# A nanobody against Regulator of free ubiquitin chains 1

Let's begin with an asparagine. It sits on a helix of our target, Regulator of free ubiquitin chains 1 from Vanderwaltozyma polyspora, and the CDR2 loop of our starting nanobody both rests against it and hydrogen-bonds to it. Every structure and outcome here is computed, and none is measured.

The target: MFIGMKSSSQLRQEALEYTYNANTPLKIYLKVCVSILDKAQLEFQKGDIFSAYVLYYRYADLIANKLSDHSELALVAERDQTVLHREEYYQLVKLELPAVLKIVEDLQKNIDLDYNKIQLSLSKNIAKQQKKPNHVSEPVLLPKTFNENRFNQSISFFNNMNSNITLENKMHGNNNNNTHQELLYPELPTLSNASYI

The starting nanobody: EVQLVESGGGLVQPGGSLRLSCAASGFTLGYFLMSWVRQAPGKGLEWIGRIRLWGITDYNPSLKSLVTISRDNSKNTLYLQMNSLRAEDTATYYCARMIGGPGDLGDPDNIWGQGTTVTVSS

Structure prediction before any mutation:
Amino acid sequence: MFIGMKSSSQLRQEALEYTYNANTPLKIYLKVCVSILDKAQLEFQKGDIFSAYVLYYRYADLIANKLSDHSELALVAERDQTVLHREEYYQLVKLELPAVLKIVEDLQKNIDLDYNKIQLSLSKNIAKQQKKPNHVSEPVLLPKTFNENRFNQSISFFNNMNSNITLENKMHGNNNNNTHQELLYPELPTLSNASYI
Amino acid sequence: EVQLVESGGGLVQPGGSLRLSCAASGFTLGYFLMSWVRQAPGKGLEWIGRIRLWGITDYNPSLKSLVTISRDNSKNTLYLQMNSLRAEDTATYYCARMIGGPGDLGDPDNIWGQGTTVTVSS
Repeated sequence: MFIGMKSSSQLRQEALEYTYNANTPLKIYLKVCVSILDKAQLEFQKGDIFSAYVLYYRYADLIANKLSDHSELALVAERDQTVLHREEYYQLVKLELPAVLKIVEDLQKNIDLDYNKIQLSLSKNIAKQQKKPNHVSEPVLLPKTFNENRFNQSISFFNNMNSNITLENKMHGNNNNNTHQELLYPELPTLSNASYI
Repeated sequence: EVQLVESGGGLVQPGGSLRLSCAASGFTLGYFLMSWVRQAPGKGLEWIGRIRLWGITDYNPSLKSLVTISRDNSKNTLYLQMNSLRAEDTATYYCARMIGGPGDLGDPDNIWGQGTTVTVSS
């Protein structure tokens, strides 16, 4: 359960364990996307790299692999409301998705480096125990910390891209109709324009 | 500079197979949705299919038995495999960086290659 105990492959499997309902309105999924991304940033800032990776990966899968087939995207001659949500979706794919995918790659590399270091350290300890017992145990290597410089760059890049997107759910009261919630994730407040930390 | 360069077109006999390539530069191809589109002489653009994240593909239903889209992220290259080619498959074939499906061929943010011509003739 601790850092370095999971590979990125295990986390990707966890990230894909969610329910997509093609009958849920695109508007609802746009709110879910904002909520997933907000929570991913929060978990990363808290140092929970595994939860952050799972949520960033899930965000990318939902946007590119699930919502790309949503029926409201194919309805070109719809009302103004449908056209607005379709354009919001396209902005996420054009601007946010590439930035999230960079974050996913960076997190994946660090998670697998930490996992491999722990596996290698365990292998060295077993090999020392199988040698003649004259050796002093080497200290266990600490898990490698995340590259803060690359993370800070990714967060700044993401915040700049997100600040160009206007989401109506940034206002209070957007989730007053709890009876229509079929979301797997908790609803969170949307990011404000001053989302820098 | 973002650029797409198609290659691998040419003359092929009916029933033959052909693999087209699209080399991308200036961006990481695996981060974007990529499509193949074709234009027969005197006709409009026809969307062939796309590849999404992590290799997920979808195709024009009328073409799906004839084509396979793949990519090699290490070479930053997109591929179109075509089989059982017919004279009606004669067209200029384009790769494109585009988000949408067949209804979005006119999106000004789409990025197109110059195309490669395939001629199916005996």

Numbering runs sequentially along each chain, with no antibody scheme. Each trial makes swaps in the running best, initially this nanobody, and is compared with it.

## Around the three binding loops

Trial 1 is D58A/I99L. In CDR2, D58 lies near a like charge, target D69, while I99 in CDR3 nestles against target Y89, Y90 and V93. The modelled interface deteriorates sharply, and no reliable pose emerges. Removing a repulsion should cost little, so leucine's different shape is a suspect, but the swaps are not separated.

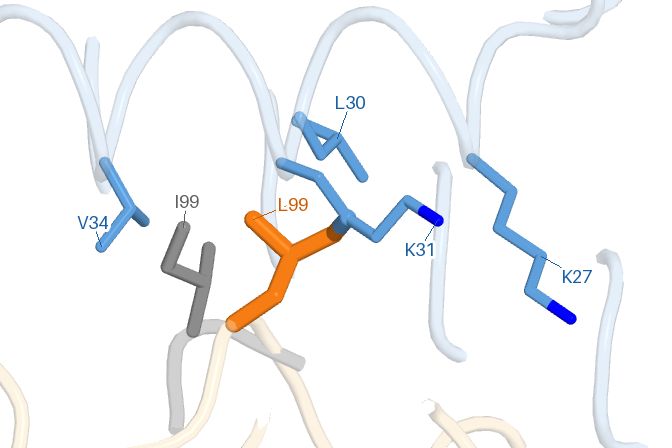
I99L with target K27, L30, K31 and V34, the old binder laid onto the new pose; the old side chain is gray, the new one orange and target residues blue. These views use one predicted model apiece and draw its polar contacts as dashes; only those that persist from model to model count as bonds in the text.

Trial 2 takes us to CDR1 with Y31L. The tyrosine lies against target L101 and E105, hydrogen-bonding to the latter. Predicted affinity is lower, and the binder's placement becomes uncertain. Leucine has neither ring nor hydroxyl, so it probably serves this mixed greasy and acidic patch less well.

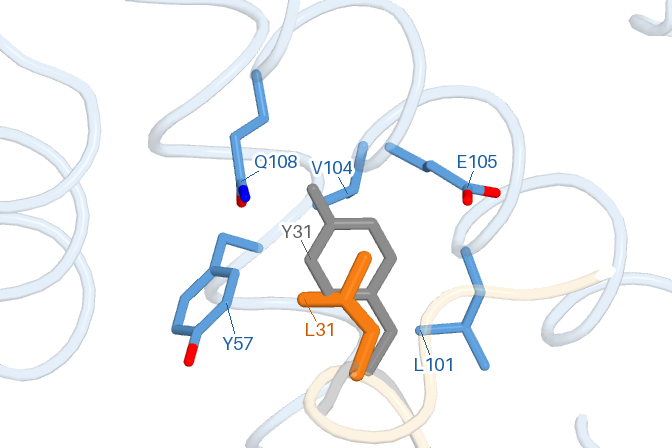
Y31L with target L101, V104 and E105, the old binder overlaid on the new pose.

Trial 3 combines L33E/R52Q. L33 in CDR1 touches target A64; R52 in CDR2 hydrogen-bonds to the target's N65 backbone and S68, and pairs with its D69. The predicted effect is strongly negative, leaving no dependable contacts to read. Adding an acid while removing a base may be costly so near target D69.

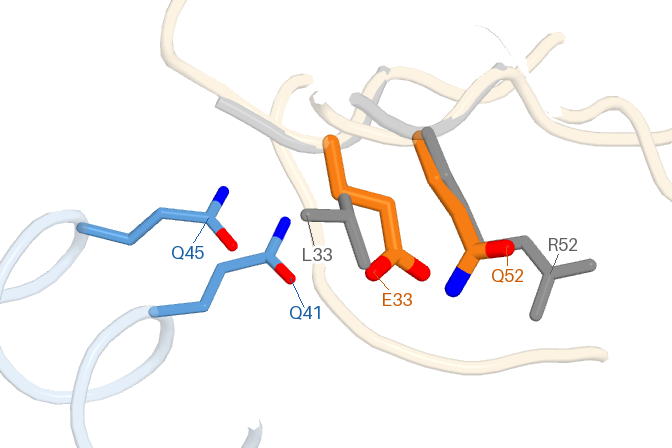
L33E/R52Q with target Q41 and Q45, the old binder overlaid on the new pose.

In trial 4 we have W54N/D104M. W54 in CDR2 covers target Y57, A60, D61 and L101, and D104 in CDR3 forms a salt bridge with target R86. The pair is computed to be highly unfavorable, with no trustworthy pose. Losing the broad indole surface is a plausible cause, though the lost charge could contribute.

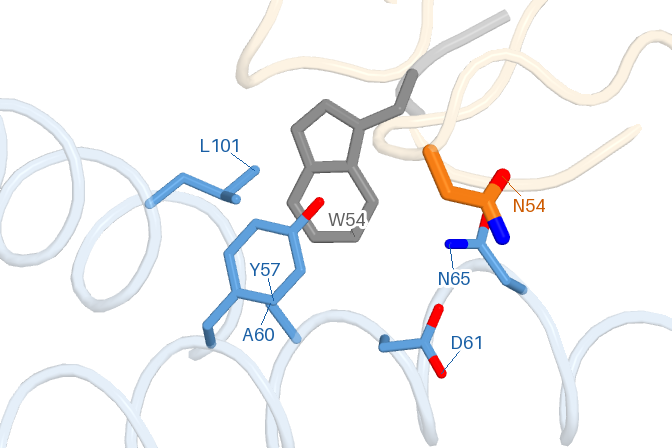
W54N with target Y57, A60, D61 and L101.

## The helix around target A64 and its neighbours

Trial 5 is L33N, replacing the leucine that rests on target A64. The modelled interface improves greatly, and this becomes the running best. N33 hydrogen-bonds to the A64 backbone. Elsewhere, binder D107 gains contact with target Y90, while R52 loses its bond to target S68 and L53 leaves target L97. A compact polar side chain probably suits this accessible backbone better than a greasy one.

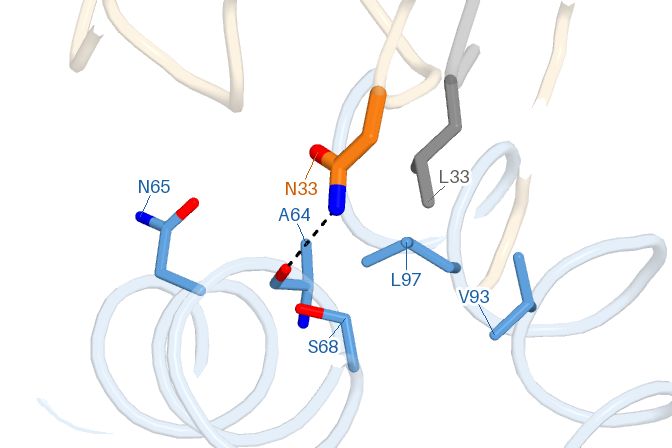
L33N with target A64, N65 and S68.

Trial 6, N33K/D104F, changes that backbone-bonded asparagine along with D104, which now only grazes target L73, A74 and Y90. Predicted affinity is much lower. Yet K33 keeps the backbone bond and engages target S68 and D69, and F104 lies against target L73 and A74. Binder R52 loses its salt bridge to D69, perhaps through competition with the lysine, but the contacts do not readily explain so large a drop.

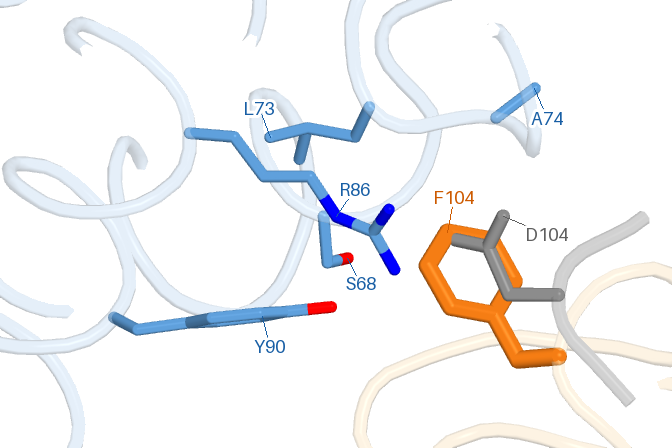
D104F with target L73, A74, R86 and Y90.

Trial 7 is F32Y/L53F. F32 in CDR1 touches target P98. L53 in CDR2 fits among target A60, A64 and L101, its backbone bonded to target N65. The combination is predicted to be strongly deleterious, and the pose is unresolved. Both side chains grow, so crowding at either site is possible.

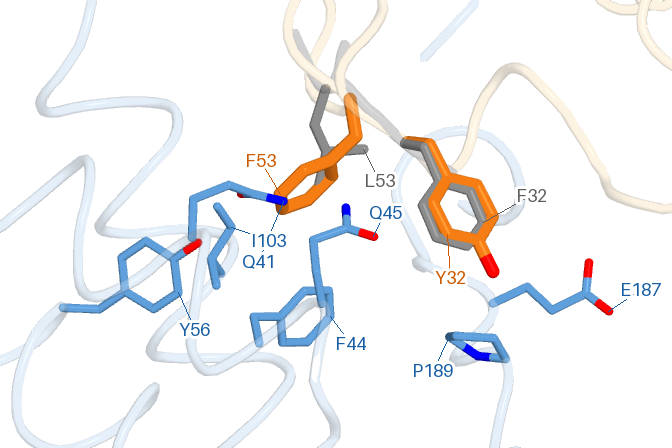
F32Y/L53F with target Q41, F44 and Y56, the old binder overlaid on the new pose.

With trial 8, N33S, we shorten the side chain that bonds to the backbone of target A64. The swap is predicted to be neutral, and N33 stays. Serine makes no lasting target contact, although binder R52 regains its bond to target S68. Being small and polar may therefore matter more here than making that particular hydrogen bond.

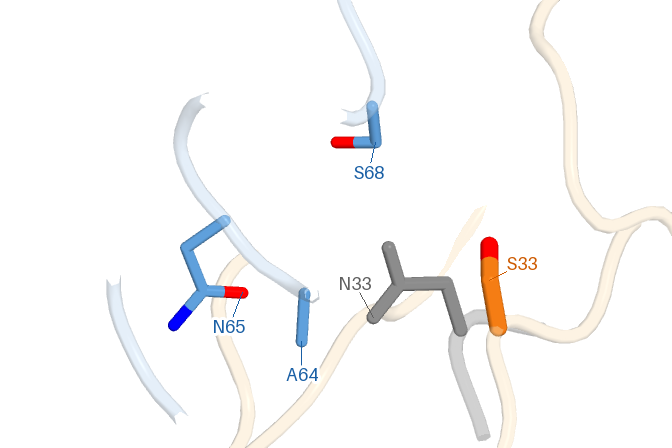
N33S with target A64, N65 and S68.

Trial 9 is N33L/I99L. N33 holds the target's A64 backbone, and I99 now meets target Y89, Y90, V93 and K94. The modelled interface deteriorates severely, with no credible pose. Restoring leucine at 33 reverses a large gain and could be enough, so we learn little about I99L itself.

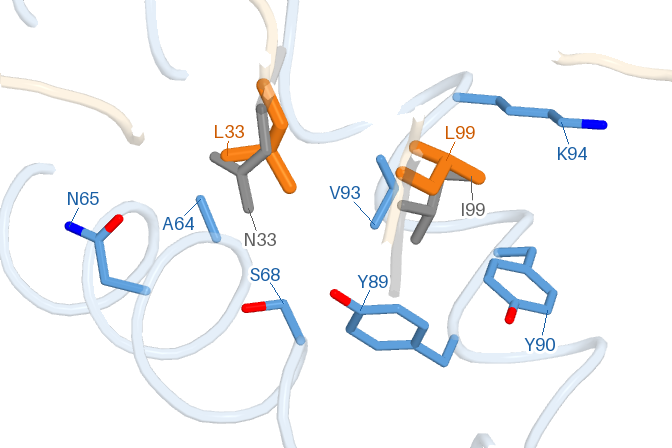
N33L/I99L with target A64, Y89, Y90 and V93.

Trial 10 makes the single swap L53Q, at the leucine lodged among target A60, A64 and L101. The predicted effect is large and negative, and the binder cannot be placed reliably. Those neighbours are all nonpolar, so an amide would likely give up water without finding good partners.

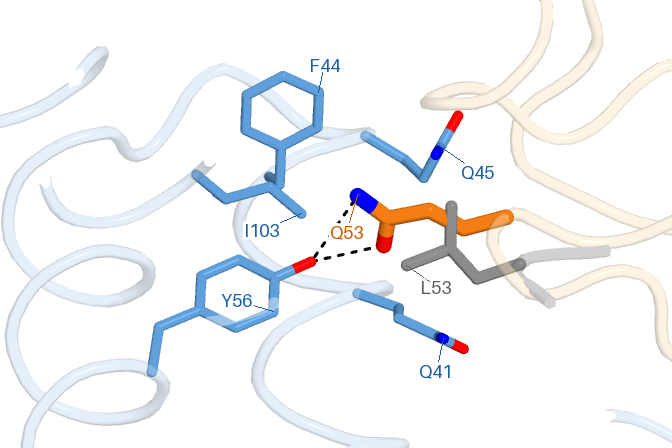
L53Q with target Q41, F44 and Y56, the old binder overlaid on the new pose.

## CDR3 and the hydrophobic contacts

Trial 11 is D104Y, at the aspartate that skims target L73, A74 and Y90. Predicted affinity is about the same, so D104 remains. The tyrosine reaches the backbone of target H70 with a hydrogen bond and leans on L73 and A74. Meanwhile binder R52 loses its salt bridge, and W54 loses contact with target A60 and D61. Gains and losses may simply cancel.

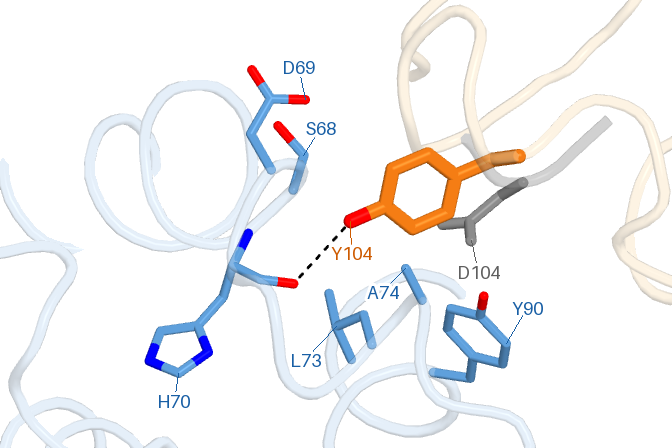
D104Y with target H70, L73 and A74.

Trial 12 pairs Y31N/I99Y. Y31 spans target P98, L101 and E105, bonding to the glutamate, while I99 sits against target Y89, Y90, V93 and K94. This is computed to be very unfavorable, and no convincing pose results. Asparagine may cover too little at one site, or tyrosine may overfill the other.

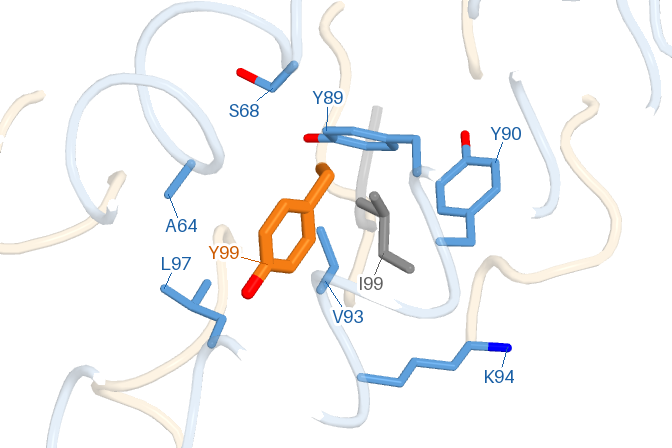
I99Y with target Y89, Y90, V93 and K94.

In trial 13, N33I/L53W, both old residues meet target A64: N33 at its backbone, and L53 alongside target A60 and L101. Predicted affinity is far lower, with the contacts too uncertain to interpret. Isoleucine makes position 33 greasy again and tryptophan adds considerable bulk, so either could be responsible.

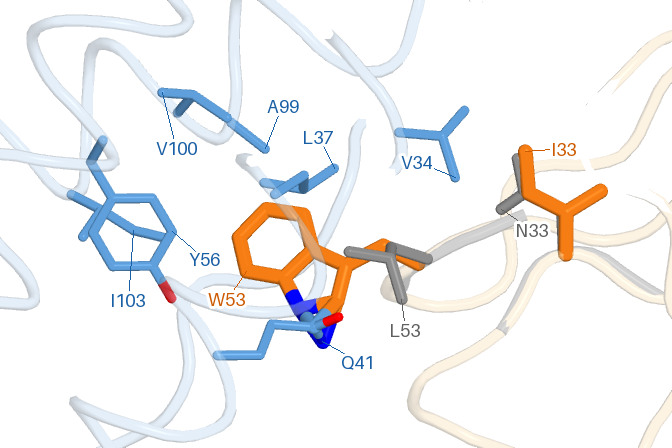
N33I/L53W with target L37, Y56 and I103, the old binder overlaid on the new pose.

Trial 14 is D107N/D109E, both in CDR3. Each aspartate touches target Y90; D107 also hydrogen-bonds to it, and D109 forms a salt bridge with target K94. The pair is predicted to be beneficial and joins the running best. The new residues keep those same interactions, while binder I99 trades target K94 for S68. Less crowding of negative charge or glutamate's longer reach might help, but the contacts do not settle it.

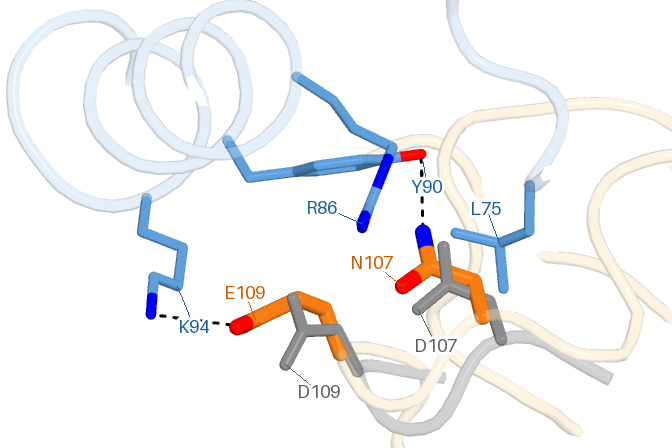
D107N/D109E with target Y90 and K94.

## Target N65 and the edges of the site

Trial 15 brings R52Q/G103S. In the running best, R52 rests on target N65 and bonds to its backbone, while G103 in CDR3 has no persistent target partner. The predicted effect is slightly positive, and we carry both forward. Q52 still touches N65 and hydrogen-bonds to the target's A64 backbone and S68; S103 just brushes target A74. Glutamine may fit this polar patch neatly, though neither swap is isolated. Its tolerance here suggests that L33E was the greater problem in trial 3.

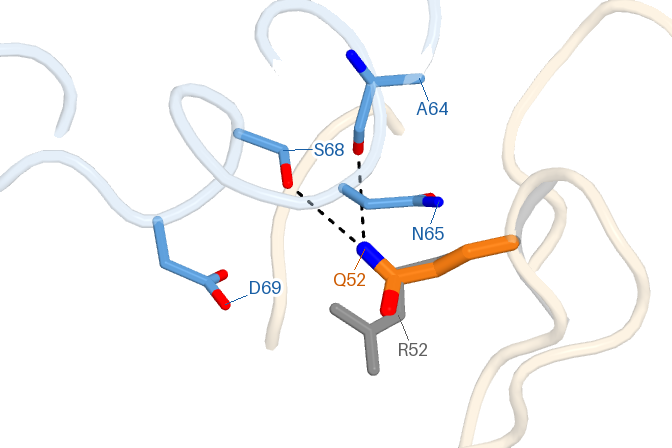
R52Q with target A64, N65, S68 and D69.

Trial 16 is G26V, at a CDR1 glycine with no regular target contact. The modelled interface is essentially unchanged in quality, and glycine stays. Valine also finds no partner, although binder N33 now rests on target A64 and the G101 backbone bonds to target D69. Position 26 is probably too remote to matter much.

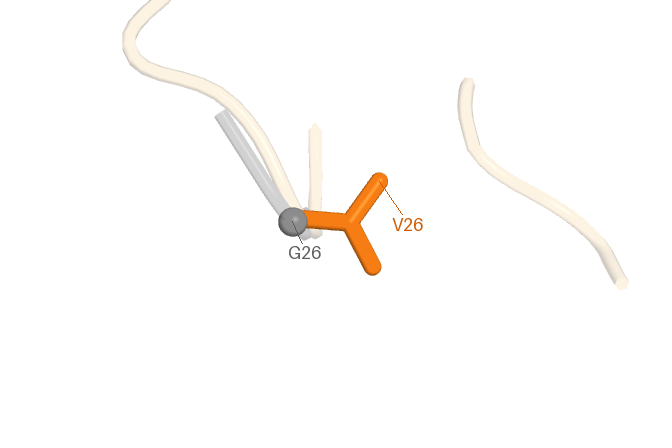
G26V, with no target residue near enough to draw.

## The interface as a whole

The overall best comes from trial 15 and carries L33N/R52Q/G103S/D107N/D109E. Its pose is confidently modelled, and its predicted affinity is far higher than the starting nanobody's.

Its sequence: EVQLVESGGGLVQPGGSLRLSCAASGFTLGYFNMSWVRQAPGKGLEWIGRIQLWGITDYNPSLKSLVTISRDNSKNTLYLQMNSLRAEDTATYYCARMIGGPSDLGNPENIWGQGTTVTVSS

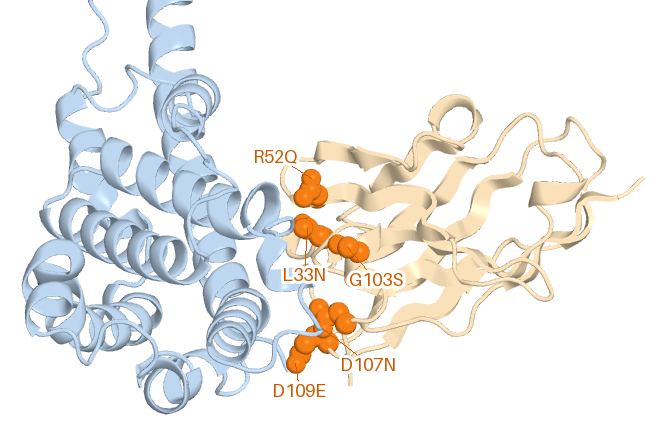
The final complex, with the target pale blue, the binder pale orange and side chains that differ from the start as orange spheres.

So what does this target want? The predictions favor a polar centre: a small asparagine or serine at binder position 33, and glutamine or arginine at 52, facing target A64, N65 and S68. Nearby, binder R50 pairs with target D69.

Around that centre, they favor well-fitted hydrophobic side chains. Single swaps support the binder's leucine at 53 and tyrosine at 31, while the case for F32, W54 and I99 rests on contacts and paired swaps. Toward target Y90 and K94, the favored pairing is an amide at binder 107 with glutamate at 109.

The predictions argue against leucine at 33 or 31 and glutamine at 53 and, less directly, against charge at 33 or bulky aromatics at 53 and 99. Larger side chains at the peripheral positions 26 and 104 bring no computed gain, even when they add contacts.